# Reading an antibody interface on an S4 domain, residue by residue

The surface covered by this antibody Fv was made mostly of loops, with aromatic rings and a proline beside a run of basic side chains. It belonged to an RNA-binding S4 domain-containing protein from Thermodesulfobacteriota. All structures and binding outcomes described here were computed, not measured.

Target sequence: MTEQAVRSAVIHTPFIELDKLLKRENLAATGGEAGLLIAAGLVRVNGEIERRKRRKLYPGDRVATGEKRLEVVTVLQE

Starting antibody: VH: QVQLQQSGPELEKPGASVKISCKASGYTFTNYDMNWVKQSHGKSLEWIGLILPKDGITSYNQKFRGKATLTVDKSSSTAYMDLLSLTSEDSAVYFCARMSQFETYFDYWGSGTPVTVSS VL: DIELTQSPAIMSASPGEKVTMTCSASSSVDTIHWYQQKSGTSPKRWIYDTSNLASGVPGRFSGSGSGNSYSLTISSVEAEDDATYYCQQFGDGPITFGSGTKVEIK

Modelled complex:
């Protein structure tokens, strides 16, 4: 399950909340759908199940749901 | 009880540098980002940047890039801010502030460190 | 950067009066947070996520708004409400704060 390519998710803030990332990356159609996926334990952050939709994701954090793998990157990074 | 204890007042000359500390207690230091905020003239609040203690990842307001450097010492649960090449415009009170876990507001603020740069 | 403009900058009120202050954002934001700061002290969390009162905040305070326009209301001011109130956003670019509304209780 870890063989999938990791895609970059570019953010313009110091961090992004998990539900907003899923919606913005089209892994959920709505914020409500994103929240349901997260609450159901279908989303992992850095290898661990995350059930809190407002989990903060910083540059370098990795998100997995189904076969999709994302790494957060920022334009604000120094 | 969550507490953010800041170092005391600084009086500096133009061109000097200063290092401000913020010692955290009452929570797991590595679980929250630490932010720094400048308050000029007792009014304007400006976000300087944040640091995530777990990895040392930083994000800066572009206005403060080159002026401020954020670091942490995880073993002492202490965040630091270095201010470089001080001018009178750097005279302010500087706060550390912890970002809330599940929202985007600062739930605890430090005591504040006044910095005065003599003219 | 998202600019937050607070209005009025300063207001006076007598105990028992209703006061309302506004926070206008230069671009639409999802939420606004508010802080209370008394002279010589650190800011304190006050209202978060537009309308939720932080622990210990009196029920006479309320927050509302959406998009570009948010407000903080005190239904019946008390002497202890003498303070400056700041709004804050997290939406695009750096975190920013409003210029503050100073409430003076007569």

Numbering is sequential along each chain, not by an antibody scheme. Antibody residues are marked VH or VL, and unmarked residues are the target's.

At the start, VH Asp33, VH Leu50 and VH Leu52 gathered around target Tyr58, while VH Trp47, VH Met99 and VL Phe90 helped cover Pro14 and Phe15. CDR-H3 reached Arg54 and Lys56. Each candidate was made from, and compared with, the best design so far, called the template.

## 1. VL G91R

The VL G91R candidate ranked worse than the starting template. The original glycine, in CDR-L3, only grazed target Thr13. Arginine added length and positive charge, but the complex could not be modelled with confidence, so the cause remained unclear.

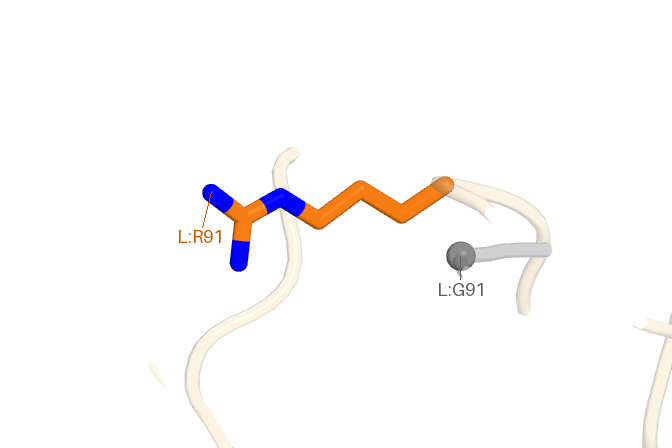
VL G91R, with no target residue near enough to draw; close-ups show the old side chain in gray, the new one in orange and target residues in blue. Dashes in these pictures mark polar contacts in a single prediction; the description keeps to bonds found in a majority of the models.

## 2. VH I57S

VH I57S was predicted to impair binding. The CDR-H2 isoleucine had lain at the edge of target Pro59, and the serine variant gave no reliable pose. A small polar side chain may have given up that marginal contact without reaching another partner.

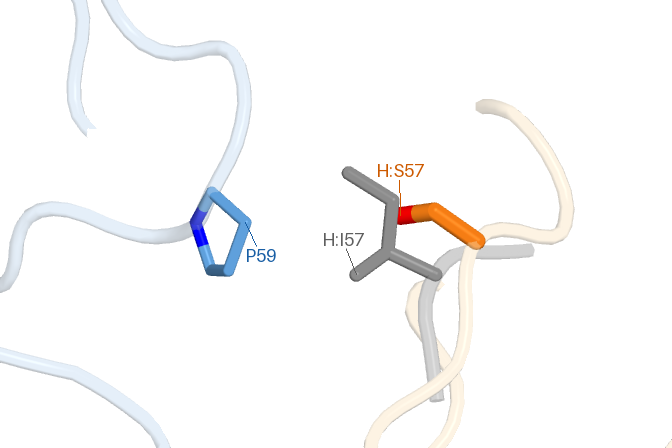
VH I57S beside target Pro59.

## 3. VH D33T

Predicted affinity was lower with VH D33T. In CDR-H1, the aspartate had both hydrogen-bonded to target Tyr58 and rested against it. The variant's placement was uncertain, but threonine's neutral hydroxyl was probably a poor substitute for a carboxylate.

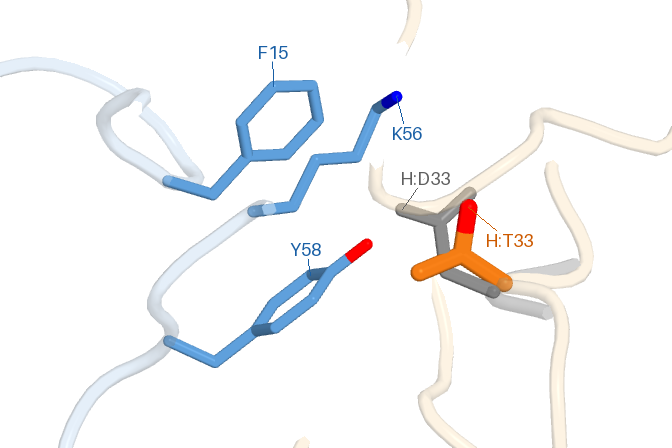
VH D33T, laid onto the template's pose, with target Phe15, Lys56 and Tyr58.

## 4. VH D33L

VH D33L also ranked worse, and yielded no dependable pose. Leucine roughly resembles aspartate in shape but cannot accept its hydrogen bond from target Tyr58. This suggested that filling the space was not enough.

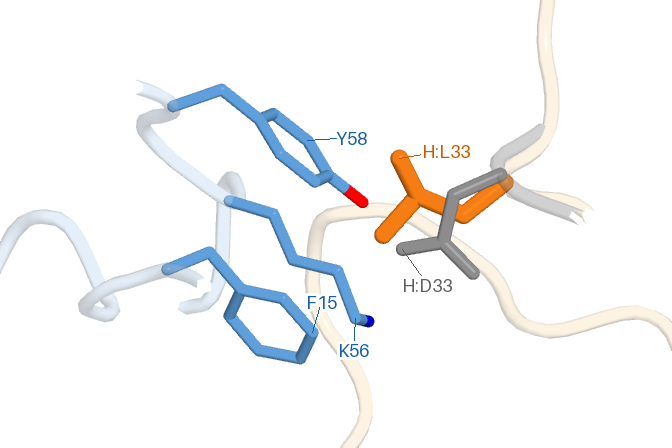
VH D33L, superimposed on the template's pose, near target Phe15, Lys56 and Tyr58.

## 5. VL G91S

The VL G91S replacement was predicted to be harmful. Serine is only a modest step up from glycine, yet the model no longer placed the antibody confidently. Glycine's faint contact with target Thr13 did not explain the loss.

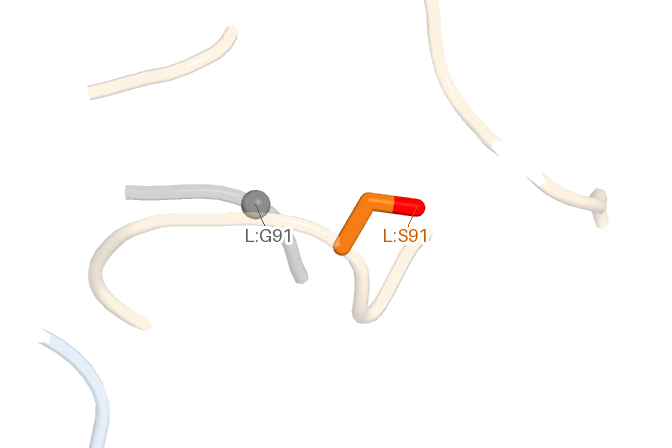
VL G91S, with no target residue within drawing range.

## 6. VL G91L

With VL G91L, predicted affinity again fell. A hydrophobic side chain in place of the glycine near target Thr13 produced no trustworthy pose. Charged, polar and nonpolar replacements had now all ranked worse here, though only on the starting template.

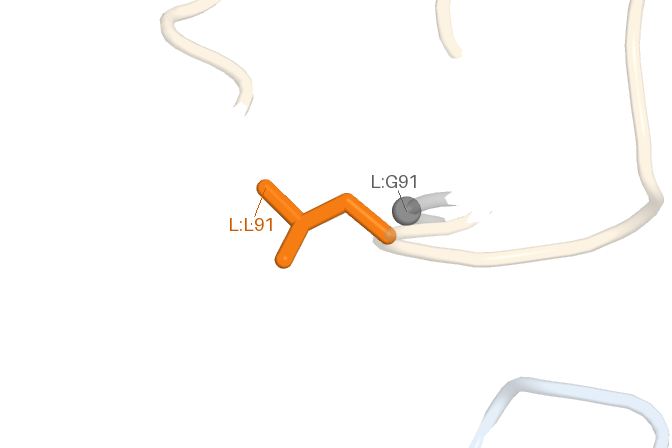
VL G91L, with no target residue close enough to appear.

## 7. VH F102I

VH F102I ranked below the template. The CDR-H3 phenylalanine had loosely bordered target Glu17, Arg52, Arg54 and Lys56. No convincing pose emerged for isoleucine, whose shorter, branched side chain may have suited these long, charged neighbors less well than a flat ring.

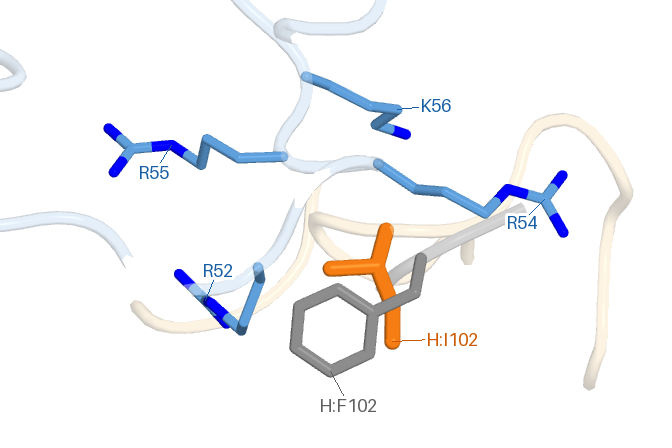
VH F102I among target Arg52, Arg54, Arg55 and Lys56.

## 8. VL F90K

Binding was predicted to suffer with VL F90K. The CDR-L3 phenylalanine had covered target Thr13, Pro14 and Phe15, a largely nonpolar patch. The lysine variant could not be placed reliably; losing the ring and bringing a charge to that patch were plausible causes.

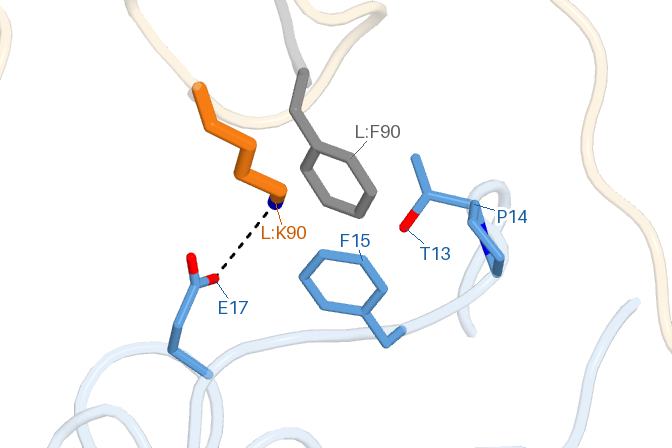
VL F90K with target Thr13, Pro14, Phe15 and Glu17.

## 9. VH L50I

VH L50I was predicted to be harmful. The CDR-H2 leucine had nestled against target Pro14 and Tyr58, whereas the isoleucine variant's pose was uncertain. These side chains are isomers that branch at different points, so shape probably mattered as well as hydrophobicity.

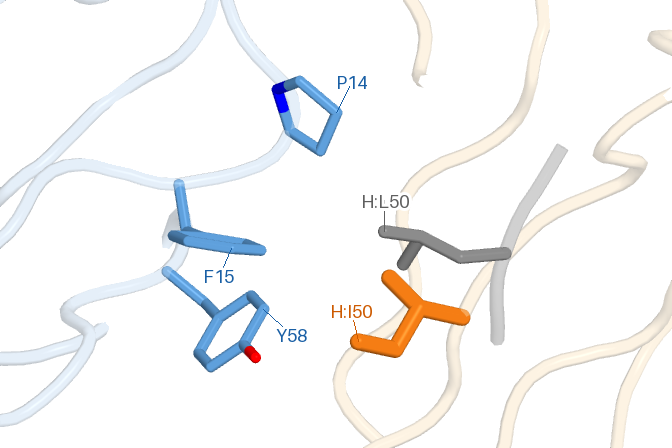
VH L50I near target Pro14, Phe15 and Tyr58.

## 10. VL F90W

The VL F90W candidate ranked worse. Tryptophan preserved aromatic character where phenylalanine had met target Thr13, Pro14 and Phe15, but gave no credible pose. Together with the lysine result, this suggested a preference for a nonpolar ring of phenylalanine's size.

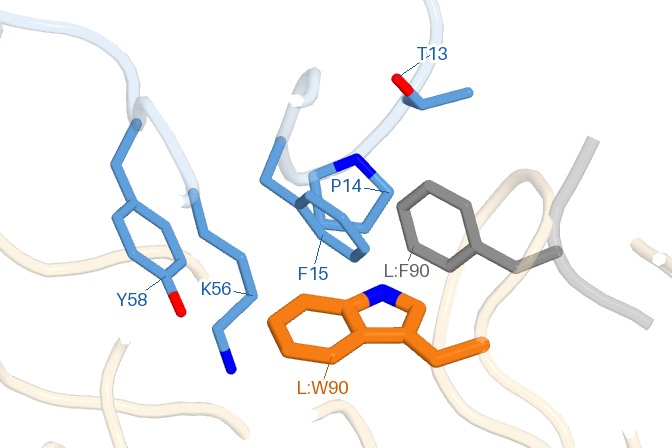
VL F90W with target Thr13, Pro14, Phe15, Lys56 and Tyr58.

## 11. VH I57R

VH I57R was predicted to improve binding. Where isoleucine had only brushed target Pro59, arginine hydrogen-bonded to that residue's backbone and formed a salt bridge with Asp61. Its reach and positive charge, both missing in serine, probably accounted for the gain.

Elsewhere, VH Leu50 lost contact with Pro14, and VH Tyr60 with Glu78. The candidate nevertheless became the template.

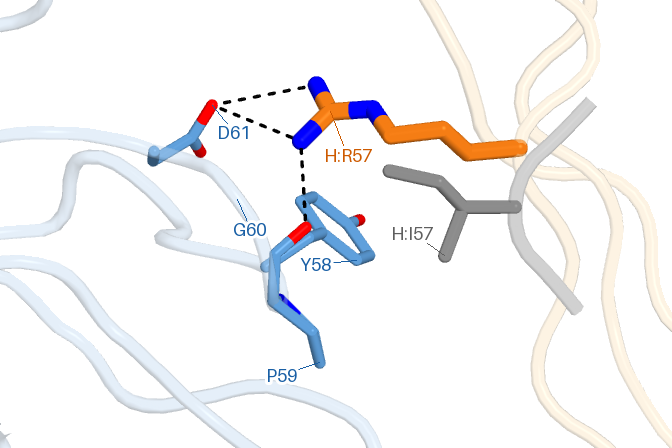
VH I57R beside target Tyr58, Pro59, Gly60 and Asp61.

## 12. VH E103S

VH E103S was predicted to be harmless, ranking about level with the template. Serine gave up the CDR-H3 glutamate's salt bridge with target Arg54 but kept the backbone hydrogen bond to Lys56. Meanwhile, VH Arg65 gained a hydrogen bond to the backbone of Gln77.

The salt bridge may have contributed little, or the new bond may have offset its loss. The template kept VH Glu103.

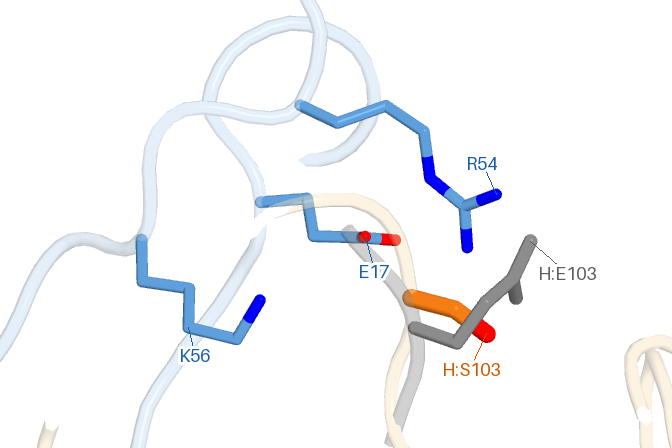
VH E103S with target Glu17, Arg54 and Lys56.

## 13. VH D33Y

Predicted affinity was far lower with VH D33Y. A bulky ring replaced the small carboxylate that had bonded to target Tyr58, and no reliable pose remained. All the replacements tried here removed the negative charge, a plausible shared cost, and tyrosine may have added crowding.

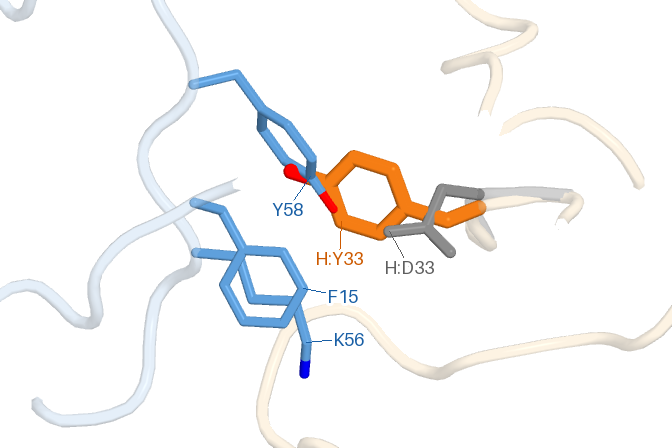
VH D33Y, overlaid on the template's pose, with target Phe15, Lys56 and Tyr58.

## 14. VH R57Y

VH R57Y ranked worse than the arginine template. Tyrosine lay against target Tyr58 and Pro59 and hydrogen-bonded to the backbone of Pro14, but arginine's bonds to Pro59 and Asp61 were gone. VH Leu50 and VH Ser59 picked up contact with Pro14, while VH Leu50 left Tyr58.

The new packing apparently did not make up for what was lost, so VH Arg57 stayed.

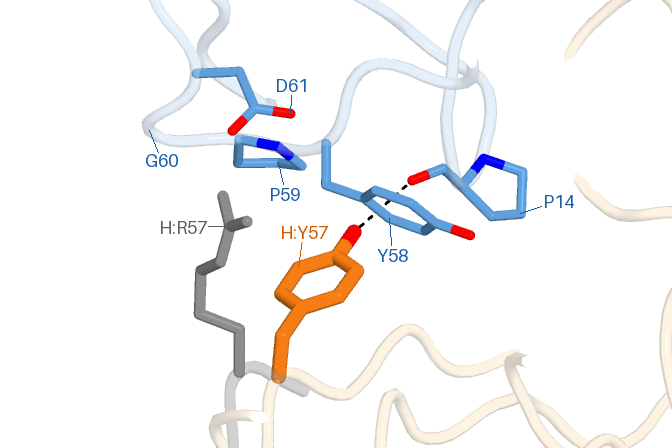
VH R57Y with target Pro14, Tyr58, Pro59, Gly60 and Asp61.

## 15. VH F102Y

The VH F102Y replacement was predicted to be helpful. In the template, phenylalanine had only skimmed target Arg54 and Lys56. Tyrosine hydrogen-bonded to Glu50 and settled against Glu50, Arg52 and Arg55, and neighboring VH Gln101 gained a hydrogen bond to Arg55.

Unlike isoleucine, tyrosine kept the ring, and its hydroxyl probably anchored it on this polar surface. The new template carried VH I57R + F102Y.

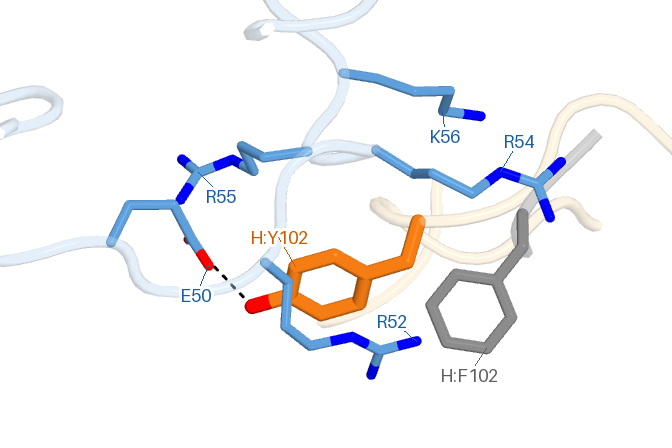
VH F102Y among target Glu50, Arg52, Arg54, Arg55 and Lys56.

## 16. VL G91R

On this template, VL G91R ranked better and was kept. Glycine had scarcely reached target Thr13, whereas arginine formed a salt bridge with Glu17. That pairing seemingly outweighed any repulsion from nearby Lys20.

The same replacement had ranked worse in candidate 1. The VH replacements may have settled the antibody into a pose that let arginine reach Glu17, although neither was tested alone with it.

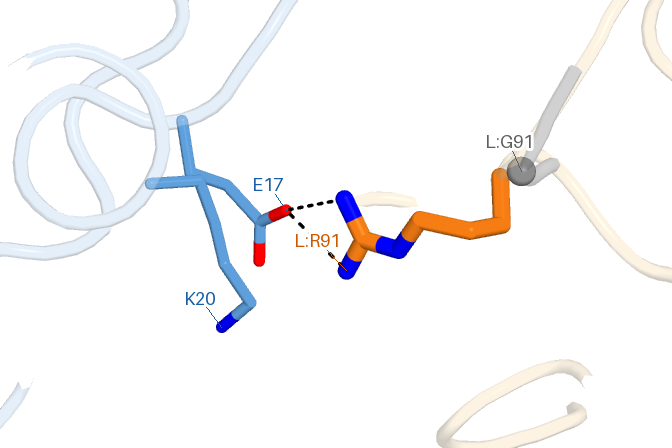
VL G91R with target Glu17 and Lys20.

## The resulting antibody

The best design combined VH I57R + F102Y with VL G91R. It ranked far better than the start, and its interface was predicted with moderate confidence.

Final antibody: VH: QVQLQQSGPELEKPGASVKISCKASGYTFTNYDMNWVKQSHGKSLEWIGLILPKDGRTSYNQKFRGKATLTVDKSSSTAYMDLLSLTSEDSAVYFCARMSQYETYFDYWGSGTPVTVSS VL: DIELTQSPAIMSASPGEKVTMTCSASSSVDTIHWYQQKSGTSPKRWIYDTSNLASGVPGRFSGSGSGNSYSLTISSVEAEDDATYYCQQFRDGPITFGSGTKVEIK

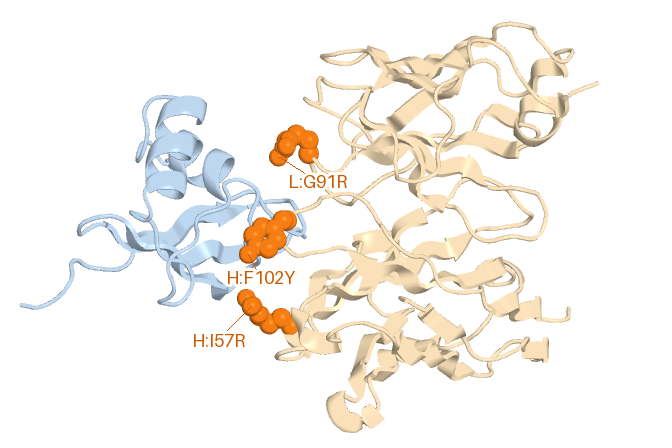
The whole final complex, with the target in pale blue, the antibody in pale orange and the side chains of VH I57R + F102Y and VL G91R as orange spheres.

## What this target wants from a binder

The predictions favored a closely fitted core over target Pro14, Phe15 and Tyr58. It called for leucine at VH 50, phenylalanine at VL 90 and aspartate at VH 33, which in the final model bonded to Tyr58 and also formed a salt bridge with Lys56. CDR-H3 held Lys56 through backbone hydrogen bonds, while the side chain at VH 103 appeared less critical.

Around that core, the predicted gains came from turning marginal contacts into specific bonds with acidic target residues: arginine at VH 57 for Asp61, tyrosine at VH 102 for Glu50 and, with those in place, arginine at VL 91 for Glu17.

The predictions argued against removing the charge at VH 33, especially for a bulky ring, and against reshaping VH Leu50 or VL Phe90, even conservatively. They also disfavored serine or tyrosine at VH 57, isoleucine at VH 102, and changing VL Gly91 on its own.